# Designing a minibinder for an MmcB-related protein

The target is a DNA repair protein MmcB-related protein from Pseudomonadota.

Target sequence: MDVIIELAPSRPETTLAVTRGAARLLVDLGYAPLAEVTLPNGRRADLMALGPKGDVLIVEVKSGLEDFRVDRKWGDYAPFCDAFYFAVAPSFPDGILPEDPGLLVADGFGGAVVREAPLTPLAPARRKALTLAFGRLAAWRAAGVNAERLSL

Starting binder: GLSFKKVFDKYKKKMSPSTQKRFKKLLKKAEKKMKEKGITDEEKILEYMAKEDPGYSAMYFILKALFKQAEKQ

Co-folded model of the target and the binder:
């Protein structure tokens, strides 16, 4: 008597796949992404990306309903980006996420922008500071320094 | 009128190149299956293909999300 067990990707595997696909999408759109960026307020962004015109994106990956309920503070990212996106797997249920933010849908191979984020432009001084901190963090990681925190 | 091909054409510049390539392959294969089976319902064929292949399933769900977004505009 055998029970057929239907295996689904775990939340870490789904999160990794969506993160990879969202990052590939961002690169194709001209953005330079960094993963797992600790912001000055202590929140950790799944992806932070710098565009060719200096625009800053933050992307939060959502892989399950528990992720949405736990991360009710997505507004805490707004001071650190011009636009905010959720990124979800293709099978993510409709109607769970707020409709104000942008939406990316991605798997491990790539993705698409489903809904454009509204722009809330950073003040010039904040943009300059974030751009410098982003570049320094990227350079530290490229030099092999285990760094996650933006230094404003 | 809105079709999955029209949705793809509308949104393709908001996709990664790998996703565009995968959609082109999916839609082309769906067209072939429609001719072979004598079926004119594109969504029915895409849905059928999605049930048999996880890779097609992901692409089908992305297309449906884009279709829903296109309907709001």
């Amino acid at each position: 008597m055998d029970v057929i067990i239907e295996l689904a990707p775990s939340r870490p595997e789904t999160t990794l796949a969506v993160t990879r696909g969202a990052a590939r999408l961002l690169v194709d759109l001209g953005y330079a992404p960094l993963a797992e960026v600790t912001l000055p307020n202590g929140r950790r962004a799944d992806l932070m990306a710098l565009g060719p015109k200096g625009d800053v994106l933050i992307v939060e990956v959502k892989s399950g309903l528990e992720d949405f309920r736990v991360d009710r503070k997505w507004g805490d990212y707004a001071p650190f980006c011009d636009a905010f996106y959720f990124a979800v797997a293709p099978s993510f249920p409709d109607g769970i996420l707020p409709e104000d933010p942008g939406l990316l849908v991605a798997d491990g191979f790539g993705g698409a922008v489903v809904r454009e984020a509204p722009l809330t432009p950073l003040a010039p001084a904040r943009r300059k500071a974030l751009t410098l901190a982003f570049g320094r963090l990227a350079a530290w990681r490229a030099a092999g320094v285990n760094a996650e925190r933006l230094s404003l | 009128g809105l079709s999955f091909k029209k949705v793809f054409d509308k949104y393709k510049k908001k996709m990664s190149p790998s996703t565009q390539k995968r959609f082109k392959k999916l839609l082309k294969k769906a067209e072939k299956k429609m001719k072979e089976k004598g079926i004119t319902d594109e969504e029915k064929i895409l849905e059928y293909m999605a049930k048999e292949d996880p890779g097609y399933s992901a692409m089908y769900f992305i297309l449906k999300a884009l279709f829903k977004q296109a309907e709001k505009q």

All structures here are predicted, and each effect on binding is a judgement computed from the modelled interface, not a measurement.

## Step 1: R22->T, F61->Y and K72->R

Problem: The starting binder is the first template, the design to beat. What happens when it takes R22->T in helix 2 along with F61->Y and K72->R in helix 4?

Solution: Computed binding goes down sharply, and the template stays. In the template, R22 forms a salt bridge with target D107 and lies against target F109, F61 rests on target P90, and K72 pairs with target E99. The variant cannot be placed reliably. Threonine lacks arginine's reach and charge, a plausible cost, but any of the three replacements could be responsible.

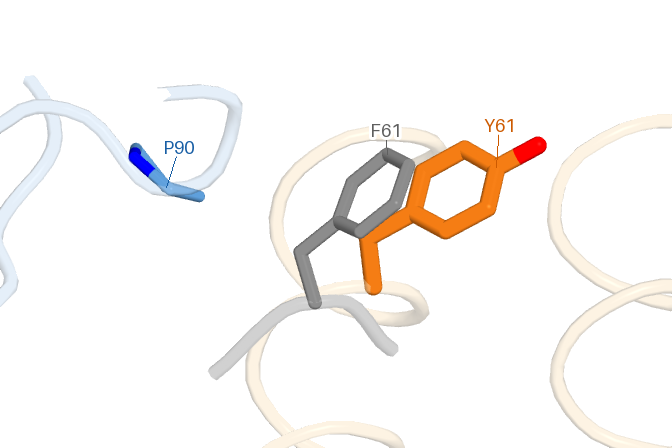
F61->Y near target P90, with the variant laid onto the earlier design's pose, the old side chain gray, the new one orange and target residues blue. Only one of the repeated predictions is pictured each time, with dashes for its possible hydrogen bonds; the discussion ignores those that don't recur across predictions.

## Step 2: L26->F

Problem: How does the binder fare with L26->F, an aromatic ring for an aliphatic side chain in helix 2?

Solution: It comes out ahead in the prediction, and F26 joins the template. Neither residue keeps in touch with the target, so contacts do not explain the gain. The ring may fill space between the binder's own helices.

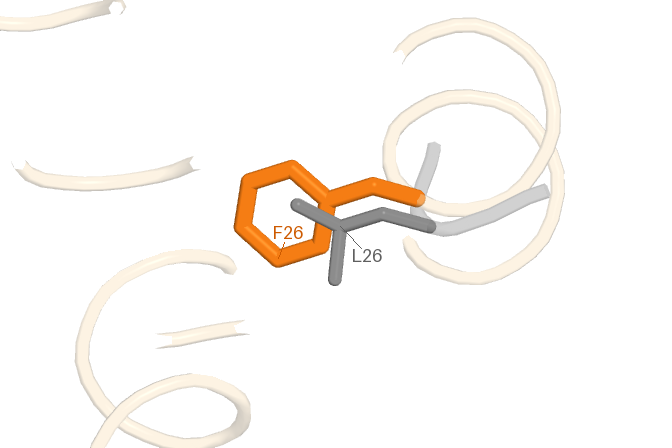
L26->F, with no target residue close enough to be drawn.

## Step 3: L66->T

Problem: What does L66->T in helix 4 do?

Solution: It is expected to hurt badly and is dropped. L66 makes a hydrophobic contact with V114 on a target strand, whereas the threonine variant has no dependable docking. Threonine is shorter and partly polar, so it probably cannot reproduce leucine's fit against the valine.

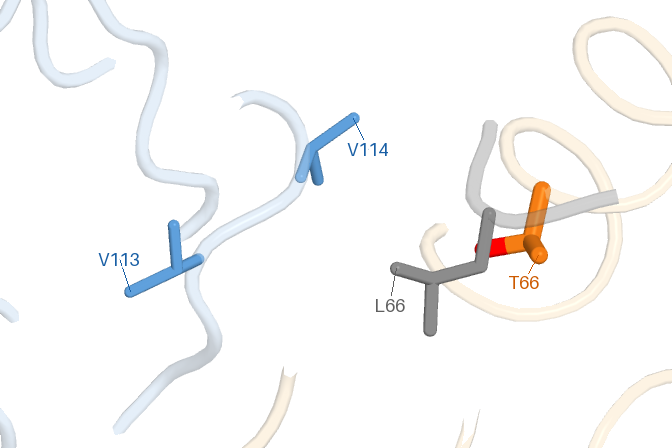
L66->T beside target V113 and V114.

## Step 4: M59->Q

Problem: Glutamine is about as long as methionine, but polar. What follows from M59->Q in helix 4?

Solution: Computed binding goes down, so M59 remains. Neither side chain has a lasting contact with the target. Any cause is presumably indirect, perhaps poorer packing within the binder.

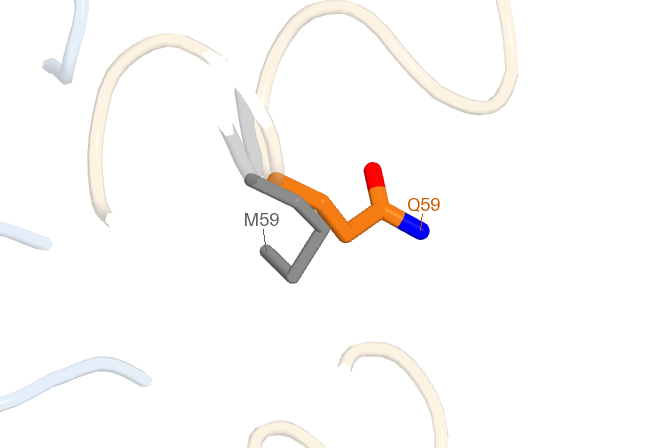
M59->Q, with no target residue near enough to show.

## Step 5: A58->T

Problem: How does A58->T, also in helix 4, compare with the template?

Solution: It falls far behind in the prediction and is set aside. The methyl group of A58 sits against P90 in a target loop, and with threonine the model finds no convincing complex. This suggests a close fit that a branched, hydroxyl-bearing side chain disturbs.

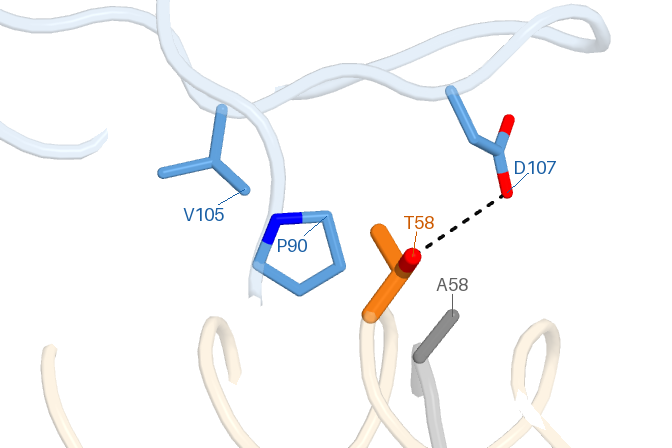
A58->T with target P90, V105 and D107.

## Step 6: M15->D

Problem: What is the effect of M15->D in the loop before helix 2?

Solution: Computed binding drops steeply, and the template keeps M15. Methionine lies against target A112, while the aspartate variant's placement is uncertain. A short, charged side chain is costly to remove from water and likely a poor partner for this nonpolar spot.

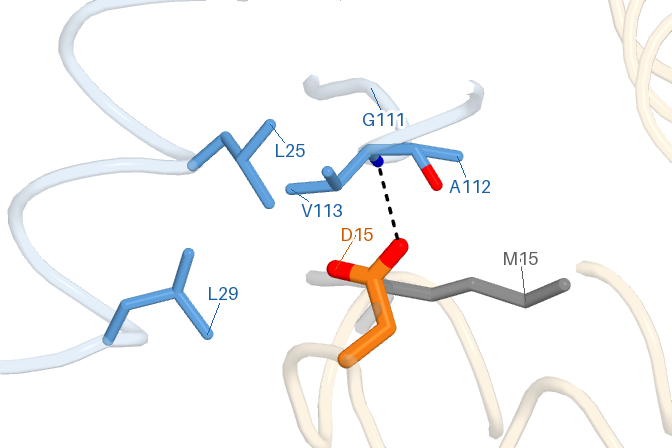
M15->D among target L25, L29, G111, A112 and V113.

## Step 7: R22->A, A58->K and Q69->H

Problem: What comes of combining R22->A in helix 2 with A58->K and Q69->H in helix 4?

Solution: The combination is expected to hurt greatly, and none of it is kept. In the template, R22 engages target D107 and F109, A58 meets target P90, and Q69 lies along target V114 and R115. No trustworthy arrangement emerges for the variant. Alanine cannot make a salt bridge and lysine may crowd the proline, but the blame cannot be divided.

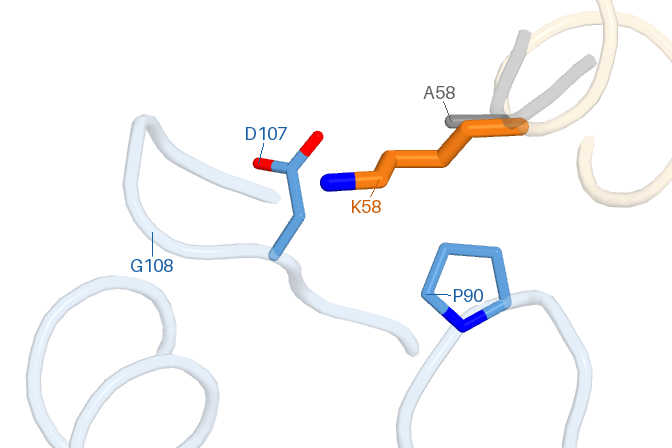
A58->K near target P90, D107 and G108, with the variant laid onto the earlier design's pose.

## Step 8: A58->G

Problem: What if the side chain is removed altogether, with A58->G?

Solution: The variant trails far behind in the prediction, so A58 stays. Glycine has no methyl group to offer target P90, and the model cannot settle on a binding mode. It also tends to loosen helices. Together with the threonine result, this suggests that too little side chain is as troublesome as too much.

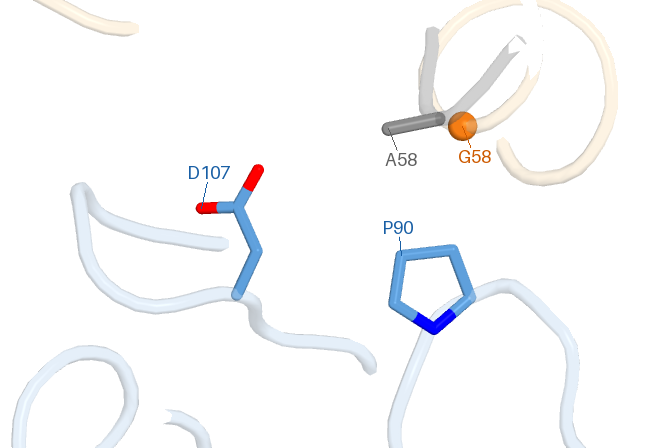
A58->G near target P90 and D107, with the variant superimposed on the earlier design's pose.

## Step 9: S18->L

Problem: How does S18->L, near the start of helix 2, affect the design?

Solution: Computed binding goes down, and the replacement is discarded. S18 makes a hydrogen bond to the backbone of target F109, whereas leucine only grazes that residue. Binder S16 also loses its contact with target L25. A small hydroxyl-bearing side chain seems to serve this target loop better than hydrophobic bulk.

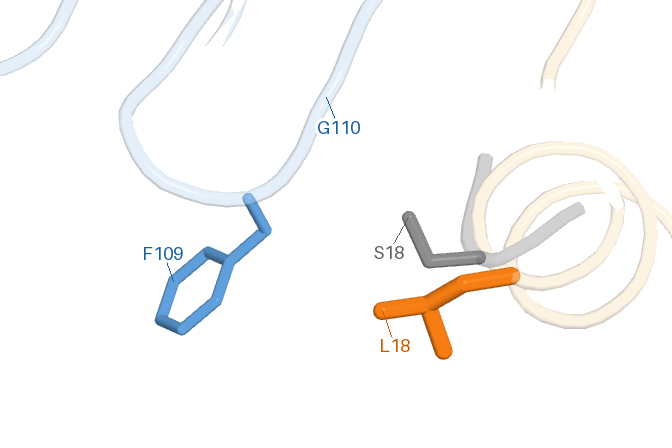
S18->L beside target F109 and G110.

## Step 10: S57->A

Problem: What does removing a hydroxyl from helix 4 with S57->A do?

Solution: It is expected to hurt, so the template is unchanged. Position 57 has no consistent target contact in either form, yet binder S16 loses its contact with target L25 and a hydrogen bond to the backbone of target G111. S57 may help hold the binder in the shape that presents this loop.

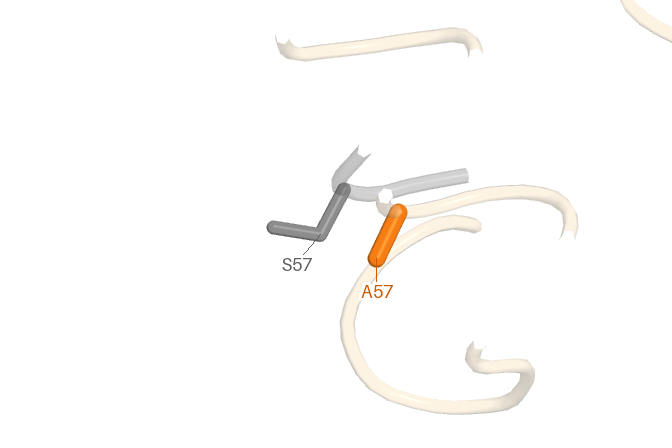
S57->A, with no target residue within drawing range.

## Step 11: L66->Y

Problem: Where does L66->Y leave the design?

Solution: It lands far behind in the prediction, and L66 is retained. Like leucine, tyrosine touches target V114, and it adds contact with target V113 and a hydrogen bond to that residue's backbone. But the binder sits differently. Its S18 now bonds to target D28, its A58 meets target D107 and its F61 reaches target V105. Meanwhile, binder K14, M15 and S16 lose their packing against target V113, A112 and L25, respectively.

The ring apparently finds room at the loop's expense. With threonine also faring poorly, position 66 seems to need leucine's size and nonpolar character.

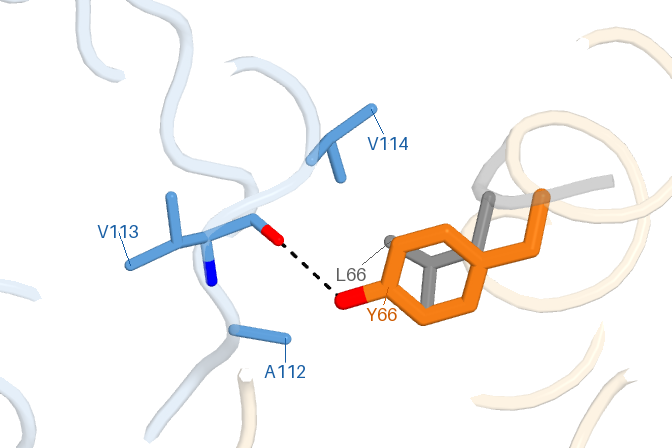
L66->Y with target A112, V113 and V114.

## Step 12: K14->L

Problem: What happens with K14->L in the loop before helix 2?

Solution: Computed binding falls, and K14 stays. Leucine preserves the backbone-to-backbone hydrogen bond with target V113 and still touches target V113 and E116. The salt bridge to target E116 disappears, which points to lysine's charge as the missing contribution.

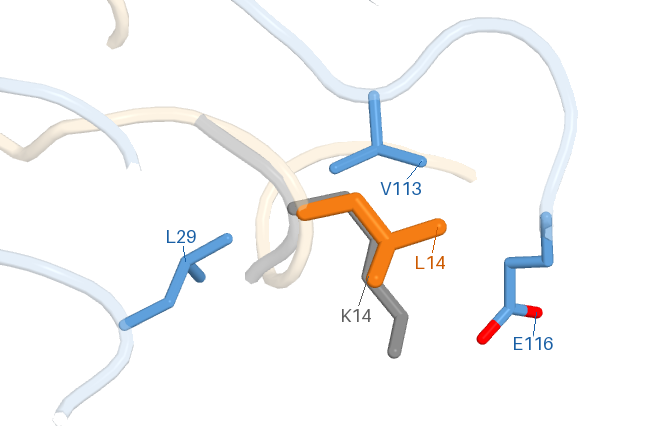
K14->L near target L29, V113 and E116.

## Step 13: A58->E

Problem: How does the binder respond to A58->E?

Solution: A large drop in computed binding rules it out. Where alanine rests on target P90, glutamate yields no reliable complex. Its length may be hard to accommodate, and its negative charge would lie near target D107.

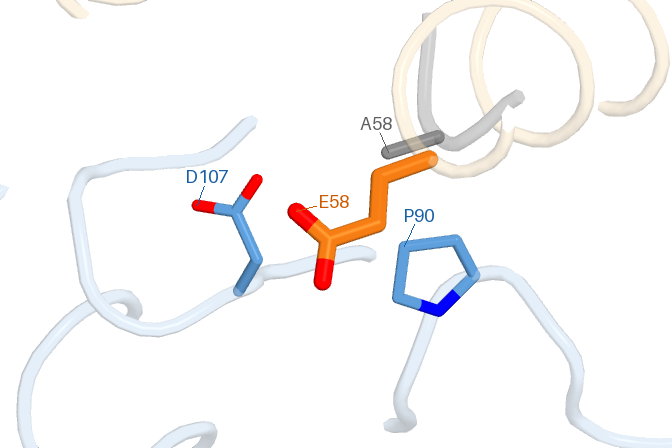
A58->E beside target P90 and D107.

## Step 14: A58->V

Problem: Valine is fairly small and wholly nonpolar. What does A58->V give?

Solution: It is expected to hurt severely, and A58 remains. Alanine's contact with target P90 gives way to an uncertain docking. Since valine brings neither charge nor a polar group, shape looks like the common thread here: alanine seems to supply just enough side chain while also favoring the helix.

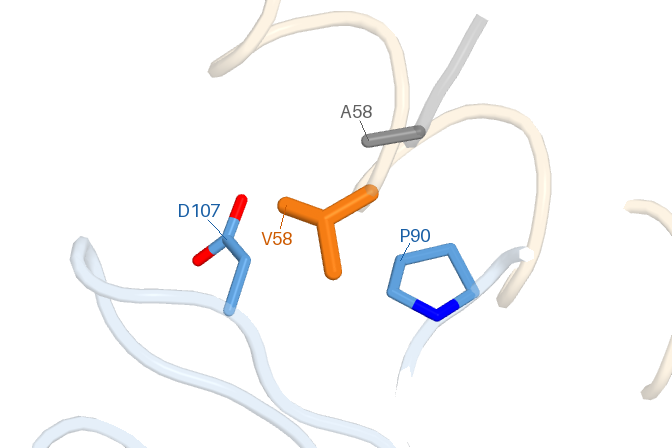
A58->V next to target P90 and D107.

## Step 15: I62->M

Problem: What is the result of I62->M in helix 4?

Solution: Computed binding goes up, and M62 enters the template alongside F26. Isoleucine touches target P90 and V105. Methionine keeps both and extends to target A106 and D107. Its longer, unbranched chain probably follows the target strand more closely.

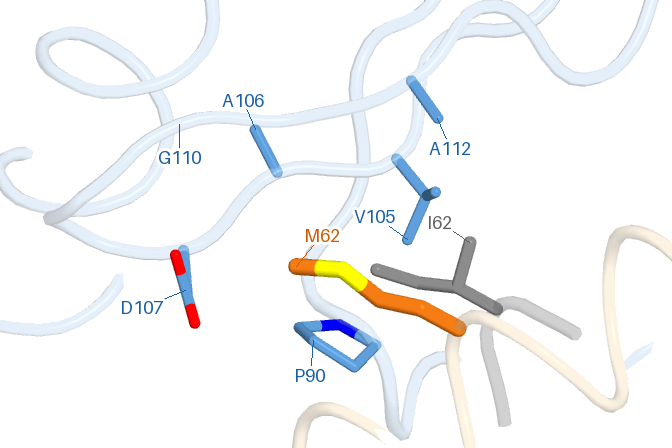
I62->M among target P90, V105, A106, D107, G110 and A112.

## Step 16: D9->E, P17->K and K33->L

Problem: What happens when D9->E in helix 1 is combined with P17->K and K33->L in helix 2?

Solution: The variant comes out far ahead in the prediction, and all three replacements are carried forward. Positions 9 and 33 make no sustained target contact before or after. P17 lies against target D28, and K17 keeps that contact while adding a hydrogen bond from its own backbone. Proline lacks the backbone NH for such a bond, which offers one explanation. E9 and L33 might also steady their helices, so no single replacement can take the credit.

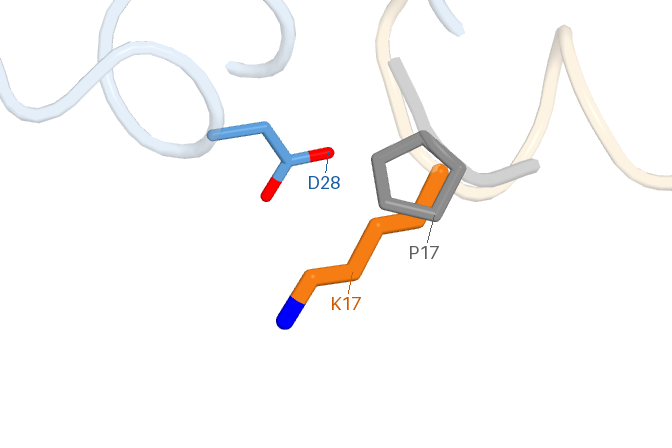
P17->K beside target D28.

## The final design

The best design overall carries D9->E, P17->K, L26->F, K33->L and I62->M. Its computed binding is far above that of the starting binder, and its interface is modelled with confidence.

Final binder: GLSFKKVFEKYKKKMSKSTQKRFKKFLKKAEKLMKEKGITDEEKILEYMAKEDPGYSAMYFMLKALFKQAEKQ

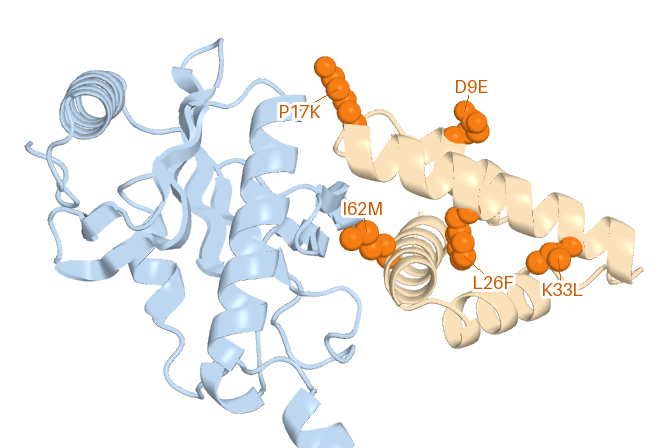
The whole final complex, with the target pale blue, the binder pale orange and the side chains that differ from the start as orange spheres.

## What this target wants

The predictions favor a binder whose loop and adjoining helix 2 follow the target's backbone. Binder K14 and S16 pair backbone to backbone with target V113 and G111, while the small polar S18 and T19 bond to the backbones of target F109 and G111. Position 14 prefers a positive charge for target E116, and position 15 a nonpolar side chain for target A112. A backbone NH at position 17 may help at target D28.

Helix 4 supplies closely fitted hydrophobic side chains: F61 against target P90, a flexible M62 across target P90 and V105 to D107, and L66 against target A112 and V114. Binder Q69 lies along target V114 and R115. Alanine is favored at position 58 over every alternative tried, although its contact with target P90 is not a steady feature of the final model. Binder R22, K68 and K72 form salt bridges with target D107, D94 and E99, though none is tested alone and K72 also sits near the like charge of target R115.

The predictions argue against growing or shrinking A58, threonine or tyrosine at 66, an acid at 15, and leucine at 14 or 18. They also favor F26, S57 and M59, which may support the binder's shape without directly holding the target.